Engineer: The target is a Clostridia MntA family adenylyltransferase antitoxin, from a type VII toxin-antitoxin system: YMMNNTEIIKVIHDIFTRDDIDACYIFGSFLTSRFTEQSDIDIAIVGNIELEDRLYIEGILEEKLNRSIDLVNIEELPKNIQLQIVSRNKKIIFKENENTDRYLYELDTWYKEDYPFWLKLQREMGYEVQ

The starting binder is this nanobody: QVQLVESGGGLVQPGGSLRLSCAASGFNFRLYNMNWVRQPPGKGLEWVSDINLFDGSTTYVDSVEGRFTIIRDNDKKMVYLQMTSLKTEDTAVYYCAKDKDYGGPESIKHEGQGTQVTVSS

Folding the sequences together gives this model.
């Protein structure tokens, strides 16, 4: 038996409905046509959760969903990756509060002020940029 | 306080056009994706379209793609929905919304009264 996407989203939503998580974004192949029964589910959070708790949550999700879960604090990712995740806007939880306002403001500032230079550097080093 | 005020609806014949407007205030408009959602008579809310806060890219529900265009103006804090080739199934109250969640109970949330679009012969 394989859960459908709605059932998967419900499990994730229920686990991340807690005071110390302000937002929960899905990235990677989940909710795309490339998602299979062998695919990982990639989750990025905005919140104040210690590594030990994140590993515990990963374990619970892996048990409930019978597949690998990659749970990261979004701010630990490179800024261009954070931009891709937020731009896809596949969020299961999003609380309008001081923390999410600050996070989005800081990311928008990076996009306005730094992304053009970051983009130029990638192209000068011969990388394709998405 | 958050305010979203929709306008521009009306009665139009099939094949006609309308442009809906949404005036936003009470929040940092630039920092949110903006959406249009609609509620057909006797049905629940349906997501229609969104426009990305960063690059202005747009997505649409399949039934309106090619006929509707979402536009945002960050300086004026306005969102628009340009509707063309209207069909009777487009009849609904249209709302703008500042975000869409994928999870949780009733993830689409609107703030304003909406604007009625009626497509009828």
């Amino acid at each position: 038996y394989m859960m459908n996407n709605t059932e998967i989203i419900k499990v994730i939503h229920d686990i991340f409905t807690r005071d110390d998580i302000d937002a929960c974004y899905i990235f990677g192949s989940f909710l795309t046509s490339r998602f299979t029964e062998q695919s990982d589910i990639d989750i990025a959070i905005v919140g104040n959760i210690e590594l030990e708790d994140r590993l515990y949550i990963e374990g619970i999700l892996e048990e409930k969903l019978n597949r690998s879960i990659d749970l990261v604090n979004i701010e630990e990712l490179p800024k261009n990756i954070q931009l891709q995740i937020v731009s896809r806007n596949k969020k299961i939880i999003f609380k309008e509060n001081e923390n999410t306002d600050r996070y989005l403001y800081e990311l928008d500032t990076w996009y306005k002020e730094d992304y053009p230079f970051w983009l130029k550097l990638q192209r000068e080093m011969g990388y394709e940029v998405q | 306080q958050v305010q979203l005020v929709e306008s521009g609806g009306g009665l139009v014949q099939p094949g006609g056009s309308l442009r809906l407007s949404c005036a936003a205030s009470g929040f940092n408009f630039r920092l949110y994706n903006m959406n249009w959602v609609r509620q057909p008579p006797g049905k629940g809310l349906e997501w229609v379209s969104d426009i990305n806060l960063f690059d202005g890219s747009t997505t649409y529900v399949d039934s309106v793609e090619g006929r509707f265009t979402i536009i945002r103006d960050n300086d004026k804090k306005m969102v628009y929905l340009q509707m063309t080739s209207l069909k009777t199934e487009d009849t609904a109250v249209y709302y703008c919304a500042k975000d869409k969640d994928y999870g949780g109970p009733e993830s689409i949330k609107h703030e304003g009264q909406g604007t009625q679009v009626t497509v009828s012969s």

How does it sit?

Analyst: All structures and outcomes here are computed, not measured. Numbering is sequential along each chain, with no antibody scheme. Binder Phe54 nestles among target Leu83, Val86, Ser87, Leu107, Asp108 and Tyr111, all helical, while binder Leu31 lies against target Leu104, Tyr105 and Asp108. Binder Arg30, Lys98 and Asp99 form salt bridges with target Asp108, Glu96 and Lys91, respectively.

Engineer: Binder Arg30 also sits near the target's like-charged Lys112, and binder Phe54 hydrogen-bonds through its backbone to target Tyr111. If we swap in R30Q+F54V, does the binder hold on any differently?

Analyst: Yes, it is predicted to lose hold, and no reliable pose emerges. Losing the charge or the bulk could be responsible.

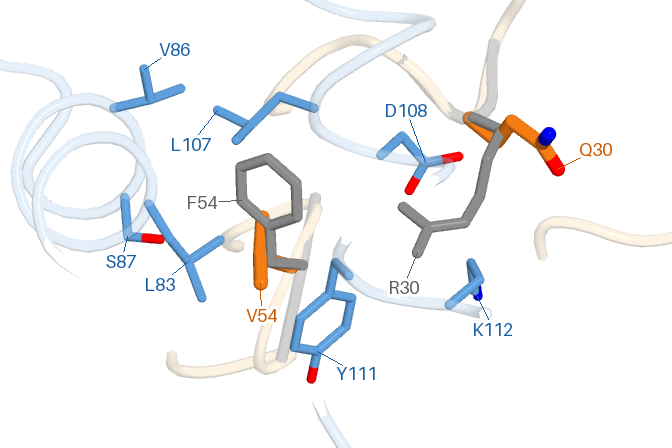
R30Q+F54V overlaid on the starting pose near target Leu83, Asp108 and Tyr111, with old side chains gray, new ones orange and target residues blue. Dashes in these pictures mark polar contacts in a single prediction; the discussion ignores those that don't recur across predictions.

Engineer: Binder Asp101 only grazes target Lys91 and Phe94. Would D101V bind better or worse than the start?

Analyst: Better, by prediction. Valine rests against target Lys91, Ile92 and Ile93, and this largely hydrophobic stretch probably suits it better than a carboxylate. This becomes the template, the design we build on.

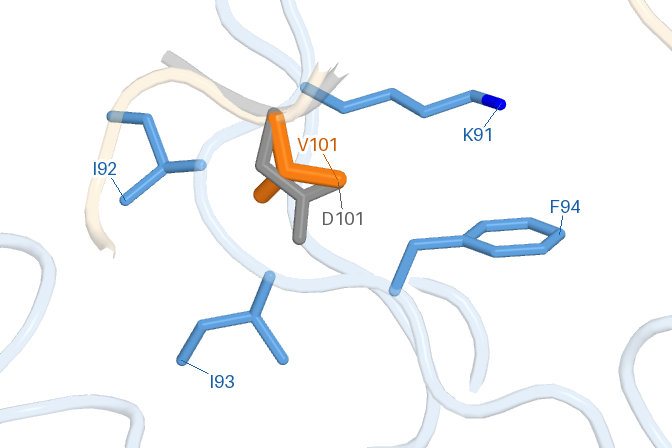
D101V beside target Lys91, Ile92, Ile93 and Phe94.

Engineer: Binder Tyr102 contacts target Ile9, Leu31, Lys90 and Lys91, while binder Gly103 skims target Ile9, His13 and Ile92. Assuming Y102I+G103L were built, would it beat the template?

Analyst: Probably not; they're predicted to be even. Isoleucine keeps contact with target Lys90 and a backbone hydrogen bond to Lys91, and leucine reaches target His13. Gains may offset losses.

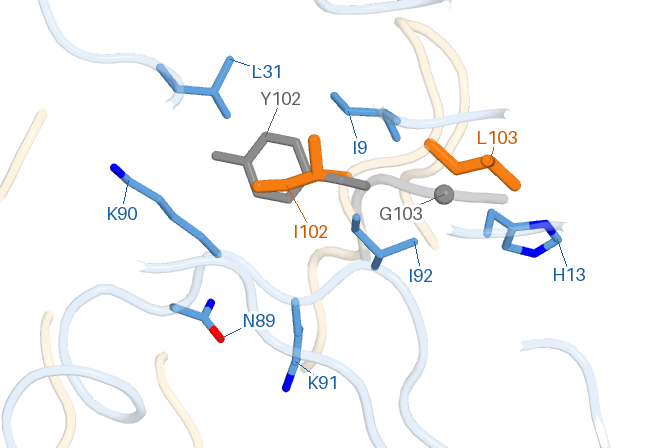
Y102I+G103L near target Ile9, His13, Lys90 and Lys91.

Engineer: Binder Gly104 hardly reaches target His13. Does the binder bind better with G104L?

Analyst: No, the prediction is about the same. Leucine meets that histidine, but binder Tyr102 leaves target Ile9, perhaps cancelling any benefit.

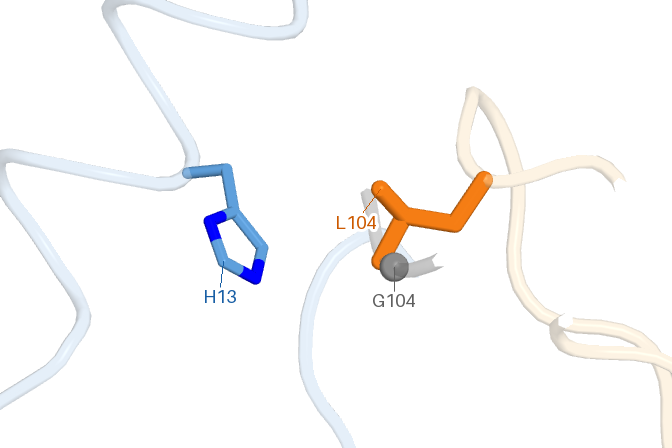
G104L beside target His13.

Engineer: Binder Tyr102 both leans on target Lys91 and bonds to its backbone. If we swap in Y102T, does the hold change?

Analyst: Yes, the predicted hold is far weaker, with no dependable pose. Threonine is probably too small and polar to replace the ring's packing.

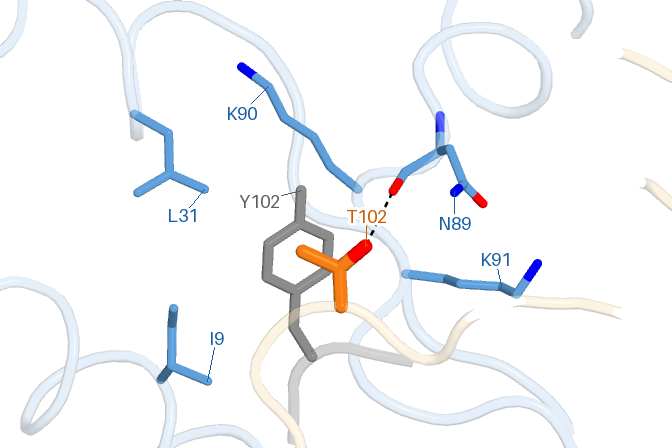
Y102T near target Ile9, Leu31, Lys90 and Lys91.

Engineer: Binder Arg30 pairs with target Asp108. Would R30K bind better or worse than the template?

Analyst: Worse, as modelled, and its placement is uncertain. The charge survives, so arginine's reach or forked hydrogen-bonding group may matter.

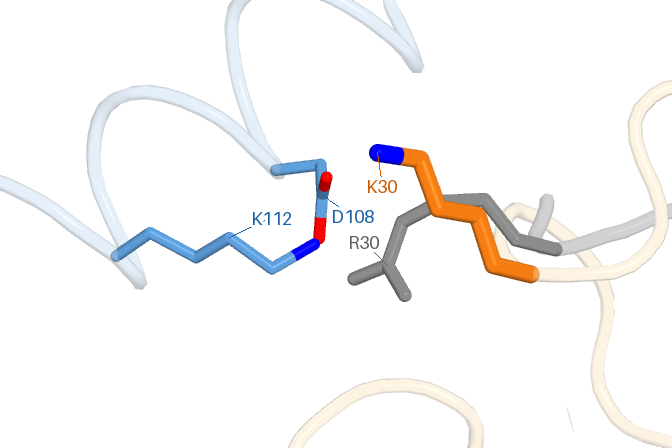
R30K near target Asp108 and Lys112.

Engineer: Binder Asn52 hydrogen-bonds to target Ser87, and binder Asp99 engages target Asn89 and Lys91. Assuming N52Q+D99H were built, would it beat the template?

Analyst: Probably not; they're expected to tie. Glutamine loses the serine bonds, while histidine trades the old contacts for packing against target Phe94 and Glu96, hydrogen-bonding to the latter. The changes may balance.

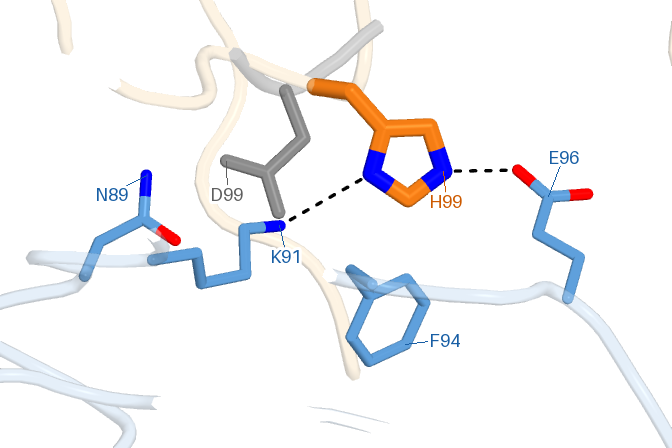
D99H among target Asn89, Lys91, Phe94 and Glu96.

Engineer: Binder Lys100 just brushes target Asn89 and Lys91. Is binding better with K100V?

Analyst: No, computed binding is about the same. Valine merely grazes target Asn89, suggesting this side chain contributes little.

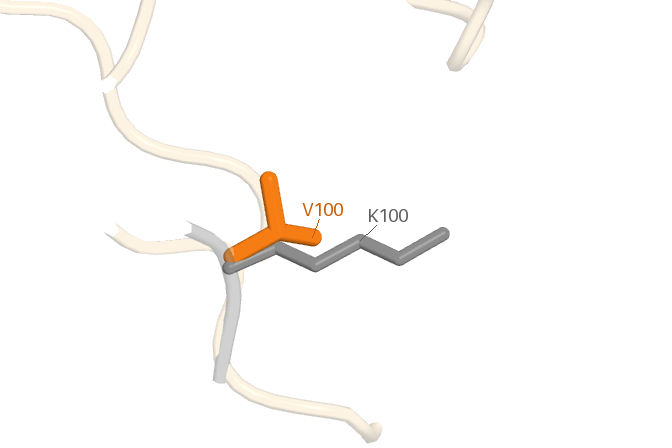
K100V, with no target residue close enough to draw.

Engineer: Back to binder Tyr102, against target Ile9, Leu31, Lys90 and Lys91. If we swap in Y102R, does it hold any differently?

Analyst: Yes, it is predicted to lose hold. There is no trustworthy pose, but a positive charge plausibly sits poorly beside two lysines.

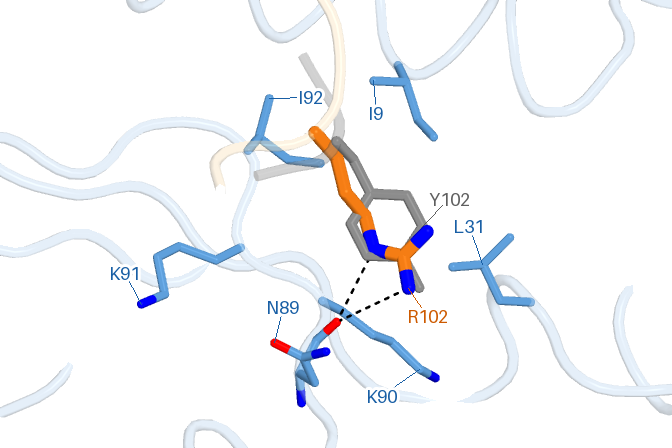
Y102R near target Ile9, Lys90 and Lys91.

Engineer: D55N+Y102A replaces that same ring, plus binder Asp55, which scarcely meets target Tyr111. Better or worse than the template?

Analyst: Worse in the prediction, without a settled pose. Losing the ring is the likelier cause, though the mutations aren't separated.

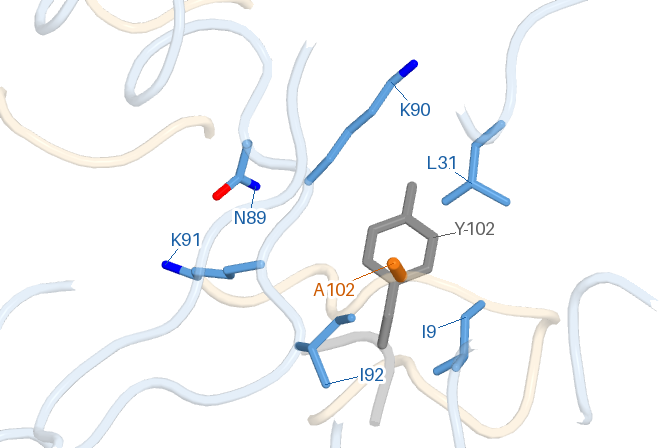
Y102A near target Ile9, Leu31, Lys90 and Lys91.

Engineer: N52S+Y102L changes the ring too, along with binder Asn52 and its two hydrogen bonds to target Ser87. Does it bind better?

Analyst: Yes, it is predicted to, and it becomes the template. Serine keeps the bond to target Ser87's backbone and packs against that residue. Leucine retains target Ile9, Lys90 and Lys91, probably supplying enough hydrophobic bulk. Binder Phe54 regains its backbone bond to target Tyr111, while binder Asp99 loses its salt bridge. Neither mutation can be credited alone.

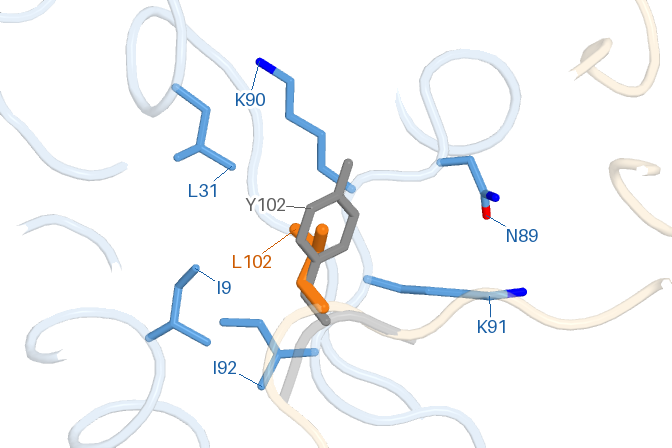
Y102L near target Ile9, Lys90 and Lys91.

Engineer: Binder Phe54 sits among target Leu83, Val86, Leu107, Asp108 and Tyr111. Assuming F54Y were built, would it beat the template?

Analyst: Probably not; it is expected to fall short. Tyrosine hydrogen-bonds to target Asp108 but loses Val86 and Leu107. Its hydroxyl may pull the ring away from the hydrophobic pocket.

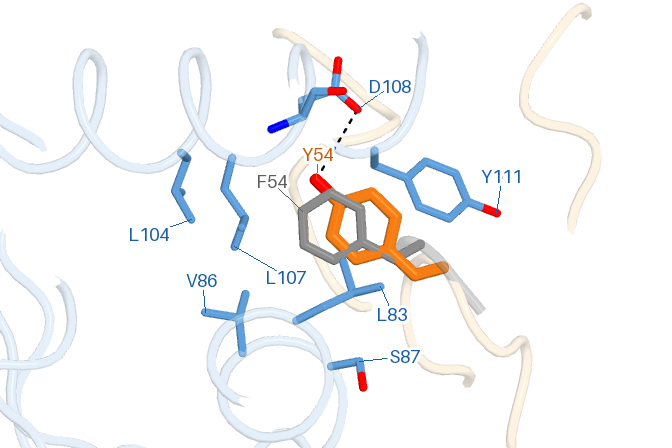
F54Y among target Leu83, Val86, Leu107, Asp108 and Tyr111.

Engineer: Binder Asn33 rests on target Asn89, and binder Leu102 on target Ile9, Lys90 and Lys91. Is binding better with N33A+L102Y?

Analyst: Yes, predicted binding is far better, making this the template. Alanine hardly touches target Asn89, which now contacts binder Leu53 and Asp99. The restored tyrosine hydrogen-bonds to target Lys90, and binder Asp99 recovers its salt bridge. Alanine may make room for its neighbours, but its share isn't isolated.

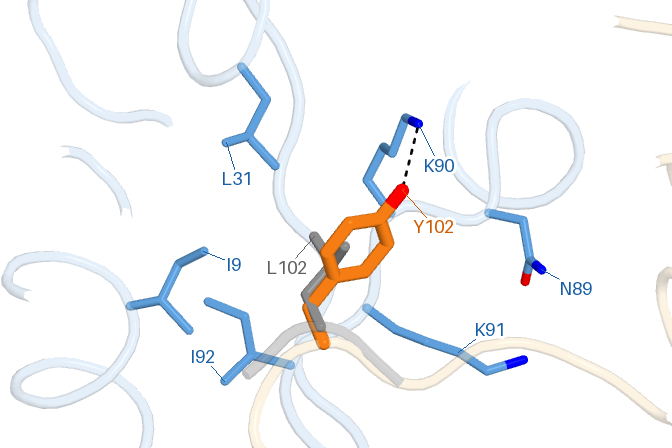
L102Y near target Asn89, Lys90 and Lys91.

Engineer: Binder Lys98 pairs with target Glu96, and binder Gly103 bonds backbone to backbone with target Ile92. If we swap in K98N+G103F, does the hold change?

Analyst: Yes, the modelled hold drops sharply. Asparagine finds no steady partner, phenylalanine lies against target Ile9, Lys10 and His13, and binder Leu31, Tyr32 and Leu53 lose some packing. The missing salt bridge, the added bulk or both could be responsible.

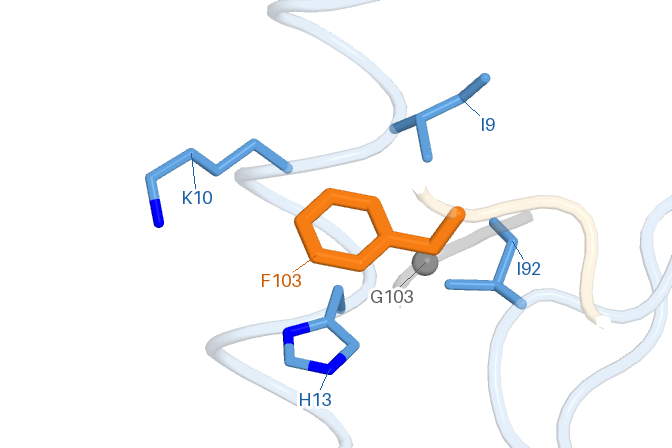
G103F near target Ile9, Lys10, His13 and Ile92.

Engineer: Binder Phe54 still occupies the pocket around target Val86 and Leu107. Would F54L bind better or worse than the template?

Analyst: Neither; they're predicted to be about the same. Leucine packs against the same residues, so hydrophobic fit seems to matter more than aromaticity.

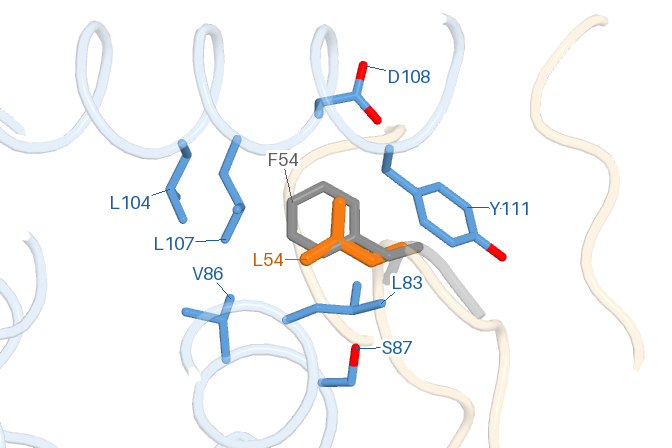
F54L among target Leu83, Val86, Leu107 and Tyr111.

Engineer: Binder Leu53 lies against target Val86 and Asn89. Assuming L53K were built, would it beat the template?

Analyst: Probably not; it is predicted to fall far short. Lysine keeps target Val86 and hydrogen-bonds to Asn89, but approaches target Lys91. Repulsion may unsettle the interface, where binder Tyr102 and Gly103 lose their bonds to target Lys90 and Ile92.

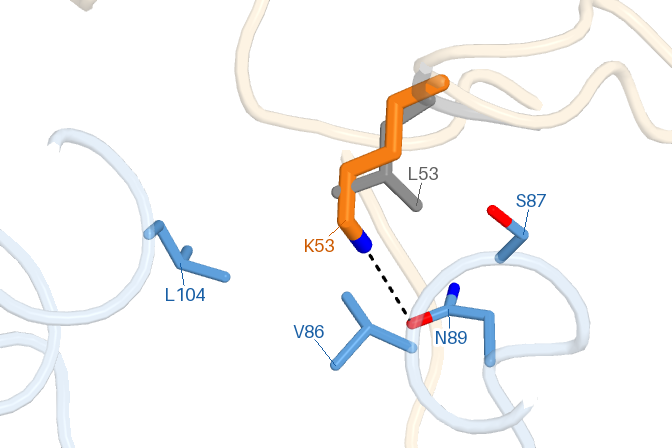
L53K near target Val86, Ser87 and Asn89.

Engineer: Binder Ser52 bonds to target Ser87's backbone, and binder Val101 contacts target Lys91, Ile92 and Ile93. Is binding better with S52T+V101I?

Analyst: No, about the same by prediction. Threonine trades the bond for packing on that serine, and isoleucine contacts target Lys91 and Phe94. These similar side chains seem to offer no net gain.

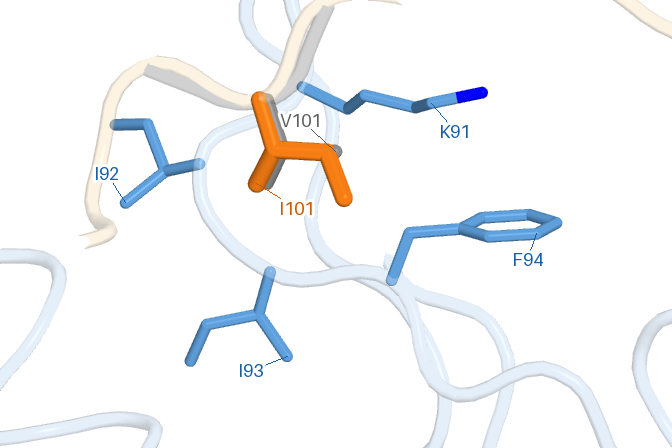
V101I beside target Lys91, Ile92, Ile93 and Phe94.

Engineer: Which design comes out best?

Analyst: The one carrying N33A+N52S+D101V, with a confidently modelled interface and far better predicted binding than the start: QVQLVESGGGLVQPGGSLRLSCAASGFNFRLYAMNWVRQPPGKGLEWVSDISLFDGSTTYVDSVEGRFTIIRDNDKKMVYLQMTSLKTEDTAVYYCAKDKVYGGPESIKHEGQGTQVTVSS

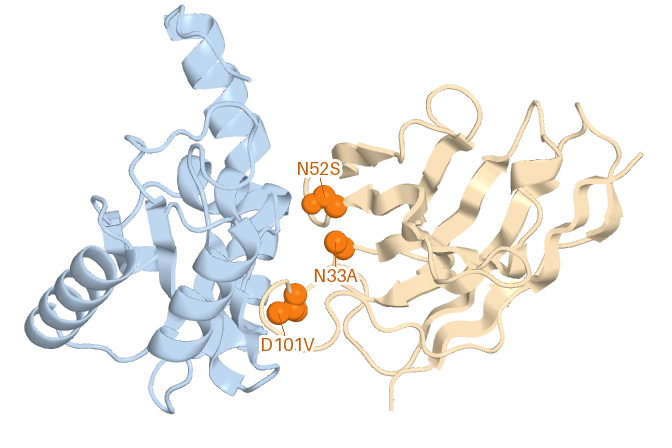
The final complex, target pale blue and binder pale orange, with side chains that differ from the start as orange spheres.

Engineer: What does this target want from a binder?

Analyst: The predictions favor hydrophobic packing edged by salt bridges. That means phenylalanine or leucine at binder position 54 for the helical pocket, with binder Leu31 and Leu53 alongside. Binder position 101 suits valine, or apparently isoleucine, against the target strand, and 102 suits a large, mostly hydrophobic residue such as tyrosine or leucine. The best design keeps Arg30, Lys98 and Asp99 opposite target Asp108, Glu96 and Lys91. It also has small residues at 33, 52 and 103, though none is varied alone.

The predictions disfavor positive charge at binder positions 53 and 102, near the target's lysines, along with small residues at 102, tyrosine at 54 and lysine at 30.